# Designing a minibinder for a Streptomyces helix-turn-helix protein

The target is a helix-turn-helix domain-containing protein from Streptomyces.

Target sequence: MPAANLEESVCGGYRAGRPAAAGGEALAALLGSTRARVLVHVAADPTATATDLVHRLGVSAATVSQHASVLRRSGLITTRRTGGSVRHAVTSLGHAVLDAHGMDGAR

Starting binder: MSEEEYILKLLKKKIKKFKKEIEESGGKGFDKDKVFVELIKEFQEKISKIEDEEERERGAKIFAKELREFAEYVKERQ

Predicted complex (target, then binder):
């Protein structure tokens, strides 16, 4: 009865050029390309500061801050300040959204 | 009807309304930030009130799947 192995969950989170690429395009269409990249990078490195994100994304600090604000207000990330550093973390809903788009690799 | 099924019904109704707005406007005047905030924030607030953790997690996953389908719809209309 395993002929319906579409539920094979174990391709190591990868399938040749399929869910990750298509999901990334859909997420970018929904959120905007830069905002989607912010969310993905926050998920990939929970220890990253906002300054780290600026350098990794190659955009201004104002741009990172504006997109993070939208993500925070919608409930996909939280933001905290510690000793002059700003850090973001993806919420459980944010992880669910990323996972549904094939992009939640930071778990 | 469980709480997660009710929340899902509300989600599908809201997405249907947004799709109608997109179609009627021809894509102009559609405020993606408003839709994003209204859909995600409202559902996070509703899901957070569910006491049972497993039900909350199922609700979040189902919401995210519906959001992925909506994102595909939006992508096709770019």
């Amino acid at each position: 009865m395993p002929a319906a192995n579409l539920e094979e969950s174990v391709c190591g989170g990868y399938r040749a050029g399929r869910p990750a690429a298509a999901g990334g395009e859909a997420l970018a269409a929904l959120l905007g390309s830069t905002r989607a990249r912010v969310l993905v990078h926050v998920a990939a490195d929970p220890t990253a500061t906002a300054t780290d994100l600026v350098h990794r994304l190659g955009v201004s600090a104002a741009t990172v801050s504006q997109h993070a604000s939208v993500l925070r207000r919608s409930g996909l990330i939280t933001t905290r300040r510690t000793g002059g550093s700003v850090r973001h973390a993806v919420t459980s809903l944010g992880h669910a959204v990323l996972d549904a788009h094939g992009m939640d690799g930071a778990r | 009807m469980s709480e997660e099924e009710y929340i899902l019904k509300l989600l599908k109704k809201k997405i249907k309304k947004f799709k109608k707005e997109i179609e009627e406007s021809g894509g102009k005047g559609f405020d993606k930030d408003k839709v994003f905030v209204e859909l995600i924030k409202e559902f996070q607030e509703k899901i957070s009130k569910i006491e049972d953790e497993e039900e909350r997690e199922r609700g979040a996953k189902i919401f995210a799947k519906e959001l992925r389908e909506f994102a595909e719809y939006v992508k096709e209309r770019q």

Every structure and effect described here comes from computational prediction, assessed at the binding interface, and none has been measured.

## Polar side chains on the binder's second helix

The first round, Q44L, is predicted to diminish binding sharply. The binder's Gln44 lies against the target's Gly75 and Leu93, and leucine reaches the same residues, so the contacts do not explain the drop. Perhaps this site suits a polar amide better than a branched hydrocarbon. The starting design remains the parent sequence, the best so far and the basis for the next change.

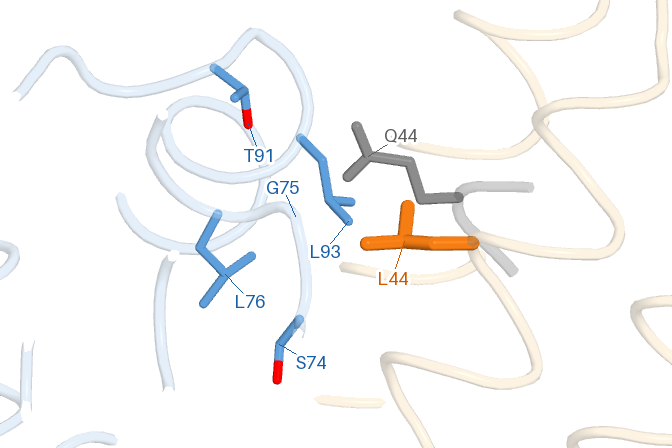
Q44L near the target's Gly75 and Leu93, with the old side chain in gray, the new one in orange and target residues in blue. Only one of the repeated predictions is pictured each time, with dashes for its possible hydrogen bonds; some don't hold up in repeat predictions, and the text doesn't count them.

D33V ranks far lower than the parent sequence. The binder's Asp33 forms a salt bridge with the target's Arg35, whereas uncharged valine only grazes Leu31, Arg35 and Val70. The binder's Phe36 also trades the target's Ser74 and Leu76 for Leu30, while binder Val37 picks up Ser74. Losing the charge pair is the likely cost, and Asp33 stays.

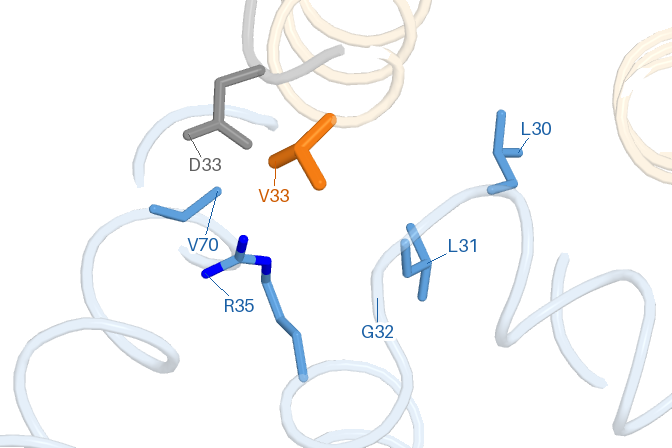
D33V with the target's Leu31, Arg35 and Val70.

## Along the binder's third helix

R68F is computed to be strongly unfavorable. The binder's Arg68 rests against the target's Ala100 and His101 and hydrogen bonds to the Ala100 backbone. Phenylalanine keeps both neighbors but cannot make that bond. A flexible chain with a polar tip seems to suit this helix end better than a rigid ring, and the change is dropped.

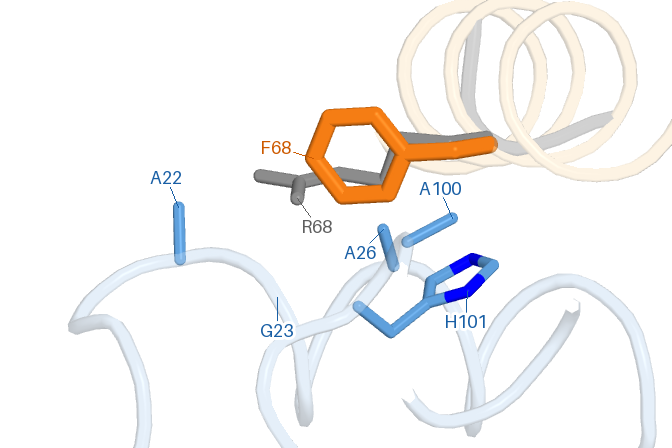
R68F beside the target's Ala100 and His101.

With A60F, the design ranks worse. The binder's Ala60 only brushes the target's Leu93 and Ala96. Phenylalanine makes firmer contact with Leu93, but the binder's Leu67 loses the target's Val97. The ring may gain its own contact at the expense of the neighboring fit, so the parent sequence keeps alanine.

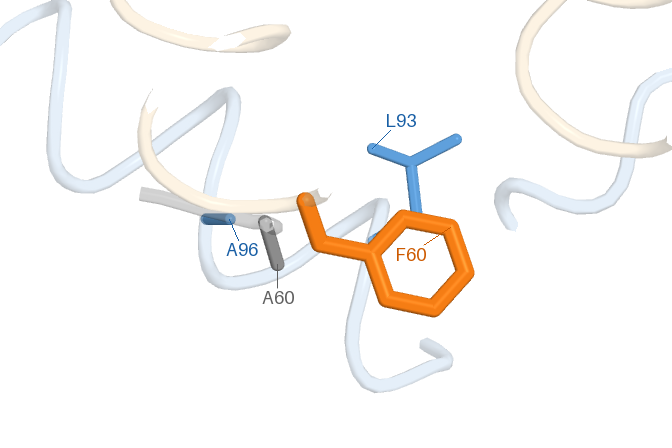
A60F near the target's Leu93 and Ala96.

The next round, E72N, is predicted to destabilize the complex. The binder's Glu72 leans on the target's Ala26, which the shorter asparagine scarcely reaches. The change removes both length and negative charge, and this round cannot tell which matters. It is not kept.

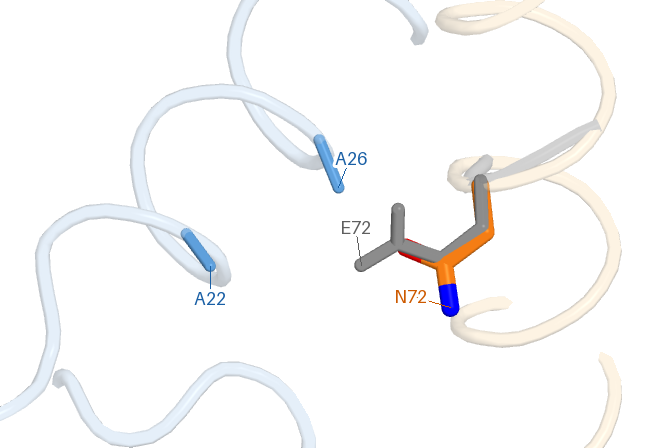
E72N with the target's Ala22 and Ala26.

A64K ranks far worse. The binder's Ala64 sits directly against the target's Ala96 and Val97, and with lysine there the prediction finds no reliable placement for the binder. There are no new contacts to interpret, but a long, charged side chain plausibly has no room between these helices. Alanine remains.

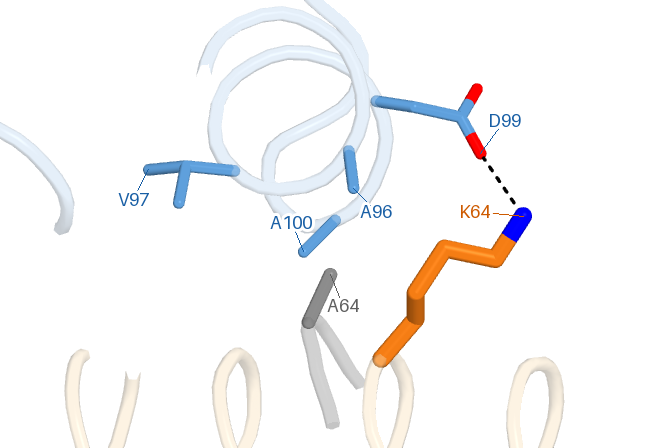
A64K near the target's Ala96, Val97 and Ala100.

## Close packing on both helices

I40A ranks about level with the parent sequence. The binder's Ile40 touches the target's Ser74 and Leu76, while alanine retains only Ser74. Nearby, the binder's Phe36 exchanges the target's Val70 for Leu30. Isoleucine's bulk appears dispensable, but removing it brings no advantage, so it stays.

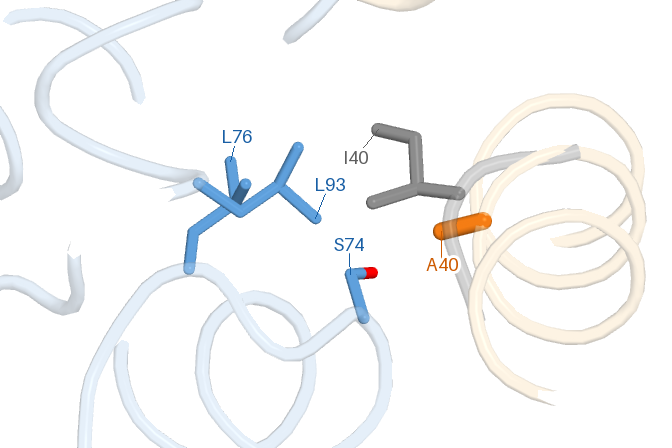
I40A with the target's Ser74 and Leu76.

A64G is predicted to boost binding. Where the binder's alanine pressed against the target's Ala96 and Val97, glycine only skims those residues and Ala100. Elsewhere, the binder's Val35 and Val74 both gain contact with the target's Leu30. Glycine usually costs a helix some stability, but removing the methyl group may let the binder settle more snugly, a reading that also fits the lysine result. A64G enters the parent sequence.

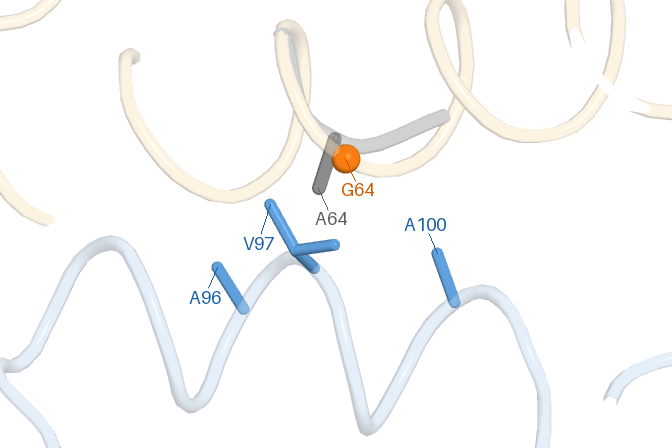
A64G facing the target's Ala96, Val97 and Ala100.

K75V ranks lower than this new parent sequence. The binder's Lys75 stretches across the target's Glu25, Ala26 and Ala29, while valine touches only Glu25 and offers no charge to complement it. The binder's Arg68 gains a hydrogen bond to the backbone of target Ala21, but binder Val35, Phe36 and Glu72 lose the target's Leu30, Arg35 and Ala26, respectively. Lysine's reach and charge probably both help, and it is retained.

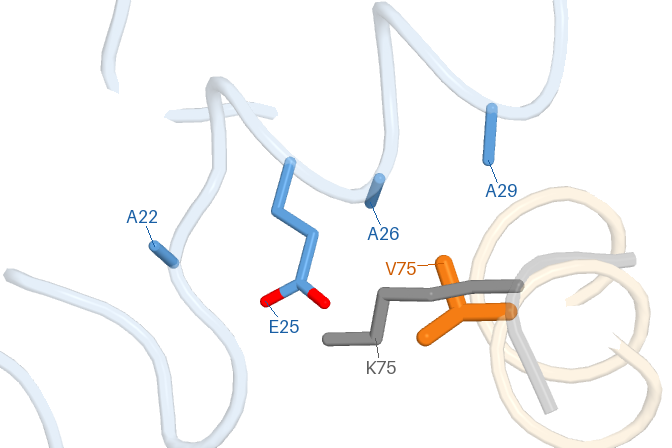
K75V beside the target's Glu25, Ala26 and Ala29.

The change I40L is computed to be unfavorable. The binder's leucine keeps isoleucine's contacts with the target's Ser74 and Leu76 and adds Leu93, and binder Gln78 gains a hydrogen bond to the backbone of target Ala29. However, the binder's Phe36 leaves the target's Arg35 and Val70 for Leu30, which binder Val35 no longer touches. Since alanine was tolerated, leucine's shape may be disturbing its neighbors. Ile40 stays.

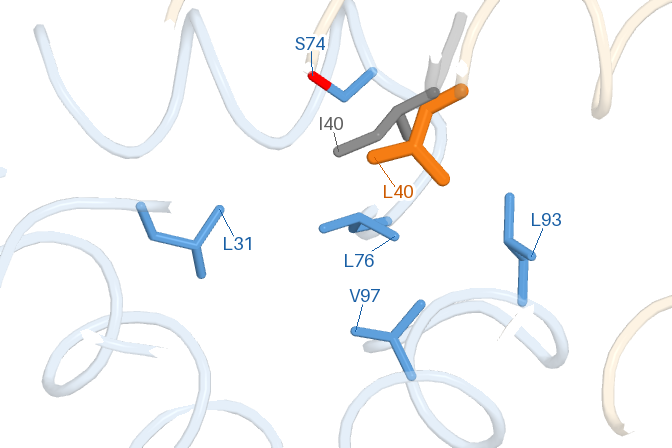
I40L among the target's Ser74, Leu76 and Leu93.

## Opposite the target's Ala26 and Leu30

A71Q is predicted to destabilize the complex severely. The binder's Ala71 nestles against the target's Ala26 and Leu30, and the glutamine variant yields no dependable bound arrangement. A longer, polar side chain probably cannot fit this close, nonpolar junction, and the change is discarded.

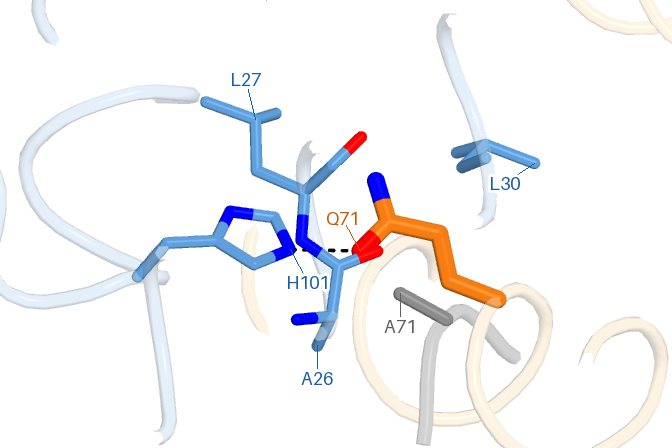
A71Q with the target's Ala26, Leu27 and Leu30.

A71H ranks far lower as well. Replacing the same binder alanine with a histidine ring again leaves the binder's position on the target uncertain. A flexible amide and a flat ring giving the same result suggests that space beside the target's Ala26 and Leu30 is tight, although polarity could also contribute. The parent sequence keeps Ala71.

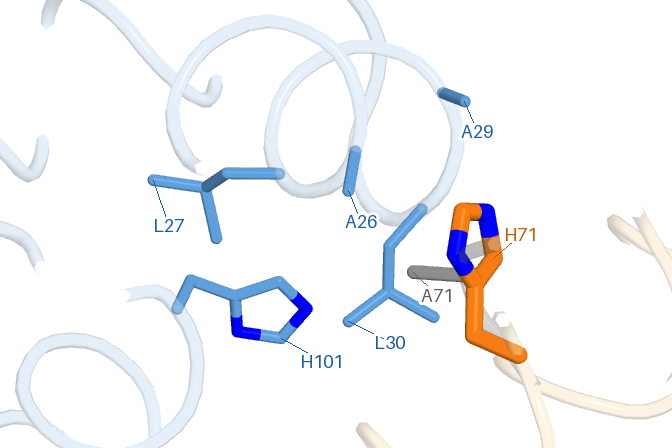
A71H with the target's Ala26, Leu27, Ala29 and Leu30.

## The flanks of the third helix

A60K is predicted to stabilize the complex. In place of the binder alanine's faint contact with the target's Leu93 and Ala96, lysine lies along Ser92 and Leu93 and hydrogen bonds to Ser92. The binder's Lys32 and Gln78 lose the target's Leu30 and Ala29, respectively, evidently an affordable cost. Phenylalanine also reached Leu93, so lysine's advantage likely comes from its flexibility and polar tip. The parent sequence now carries A60K+A64G.

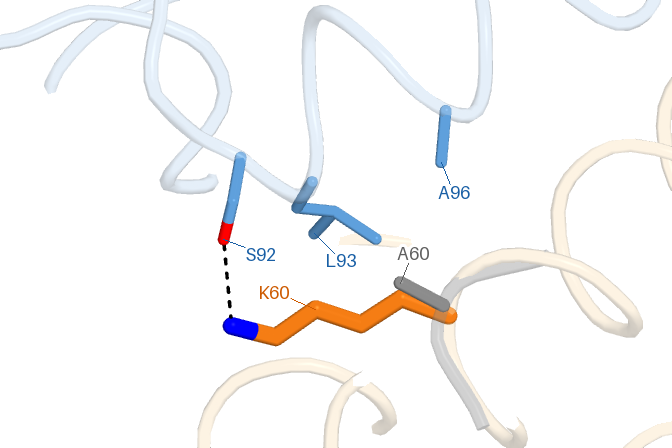
A60K beside the target's Ser92, Leu93 and Ala96.

Tried on this parent sequence, R68F again ranks far worse. The binder's phenylalanine keeps the target's Ala100 and His101 and now reaches Ala26, but lacks arginine's hydrogen bond to the Ala100 backbone. Binder Phe36 also shifts from the target's Arg35 and Val70 to Leu30 and Leu76, and binder Val35 loses Leu30. Extra nonpolar contact does not appear to substitute for arginine, which stays.

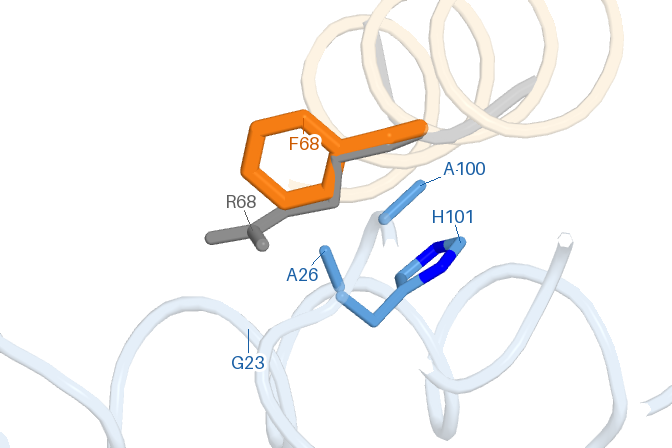
R68F near the target's Ala26, Ala100 and His101, with the old binder laid onto the new pose.

E72Q leaves predicted binding essentially unchanged and is not adopted. Compared with the binder's glutamate, glutamine has only a faint hold on the target's Ala26, much as asparagine did. Length may therefore matter more than charge, though the parent sequences differ and the contacts do not separate the two amides. The binder's Arg68 also loses its hydrogen bond to target Ala100, so that bond alone may not explain arginine's value.

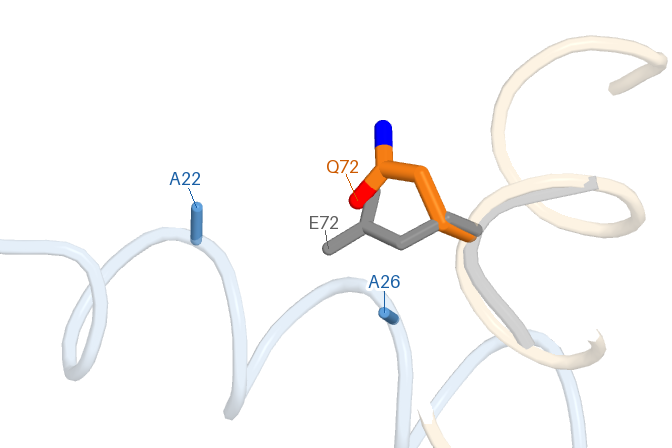
E72Q with the target's Ala22 and Ala26.

## The second helix near the target's Leu93 and Ser74

F43I ranks about the same as the parent sequence. The binder's Phe43 touches the target's Leu93, while isoleucine makes no lasting contact with the target, and binder Gln78 regains the target's Ala29. The ring seems to contribute little, but with nothing gained overall, it remains.

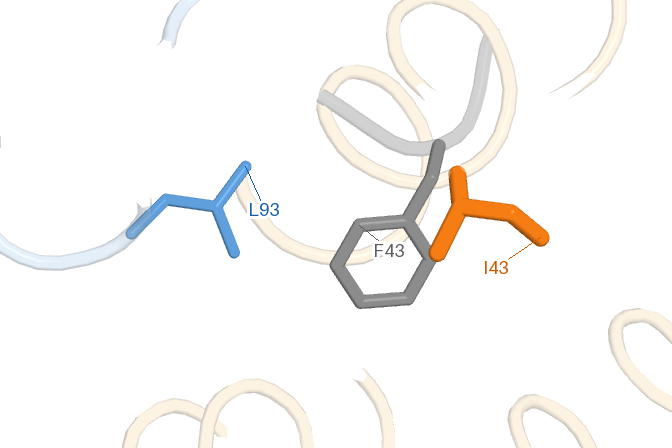
F43I near the target's Leu93.

V37L is predicted to diminish binding. The binder's Val37 has no consistent partner on the target, and the longer leucine reaches Ser74. Binder Lys32 gains the target's Leu30 as binder Val35 loses it, and binder Phe36 moves from the target's Arg35 and Val70 to Leu76. As with I40L, a new contact may unsettle a better arrangement around the binder's Phe36. Valine is kept.

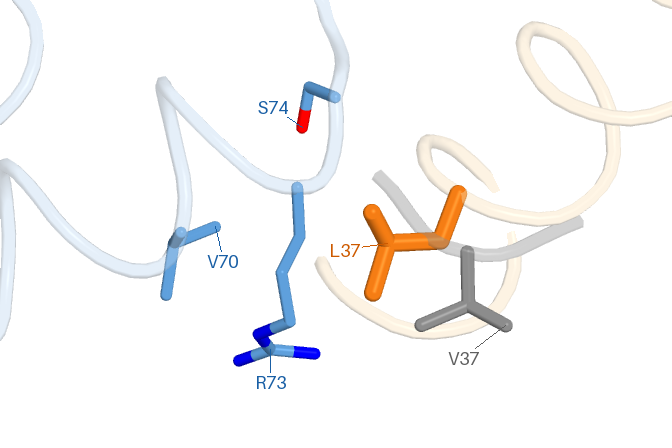
V37L with the target's Val70, Arg73 and Ser74.

F43M is computed to be roughly neutral and is not carried forward. The binder's methionine, like isoleucine, fails to maintain phenylalanine's contact with the target's Leu93. Its tolerance of differently shaped hydrophobic residues suggests that this position is peripheral to the interface.

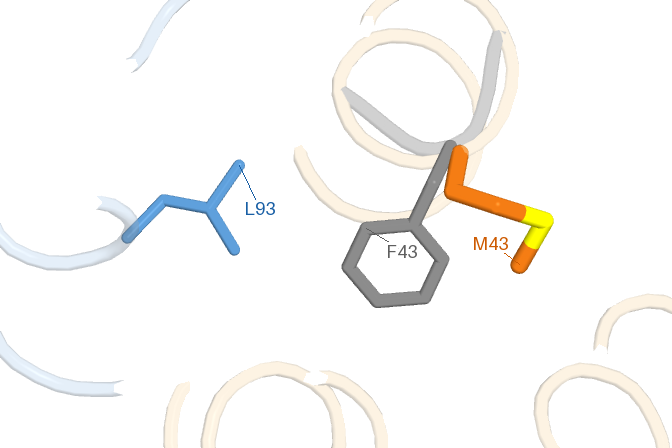
F43M near the target's Leu93.

## The whole interface

The best design carries A60K+A64G. It ranks far higher than the starting binder, and its interface is predicted with confidence.

Final binder: MSEEEYILKLLKKKIKKFKKEIEESGGKGFDKDKVFVELIKEFQEKISKIEDEEERERGKKIFGKELREFAEYVKERQ

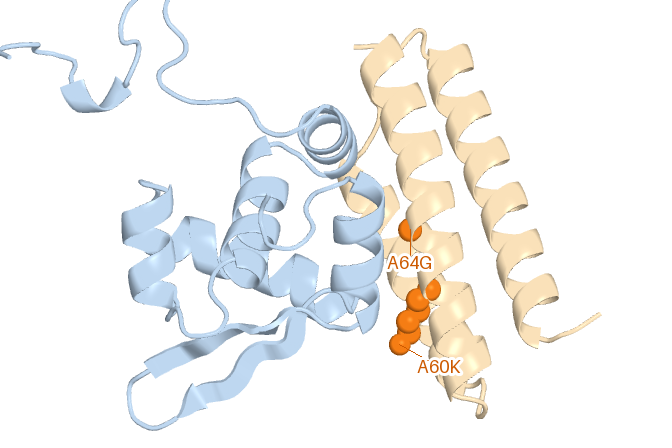
The final complex, with the target in pale blue, the binder in pale orange and the side chains changed by A60K+A64G as orange spheres.

## What the target wants from a binder

The predictions favor a closely fitted hydrophobic center. The binder's Phe36 sits among the target's Leu31, Arg35, Val70, Leu71 and Ser74, while binder Phe63, Leu67, Phe70 and Val74 together cover the target's Ala29, Leu30, Leu93 and Val97. These binder residues were never changed, so their importance is inferred from contacts. Where the helices come closest, small residues are preferred: glycine at binder position 64 and alanine at 71.

Around that center, the predictions favor polar side chains. The binder's Asp33 pairs with the target's Arg35, Lys75 with Glu25, and Lys60 with Ser92. Binder Arg68 suits the target's Ala100 and His101, and binder Gln44 is preferred to leucine beside the target's Leu93. There is more freedom at binder position 43, which accepts isoleucine or methionine, at 40, which accepts alanine, and at 72, which accepts glutamine but fares worse with asparagine.

The computed results argue against large side chains at binder positions 64 and 71, hydrophobic replacements at 33, 44, 60, 68 and 75, and leucine at 37 or 40. An added contact is a poor guide by itself, particularly when it comes with a shift in the packing of the binder's Val35 and Phe36.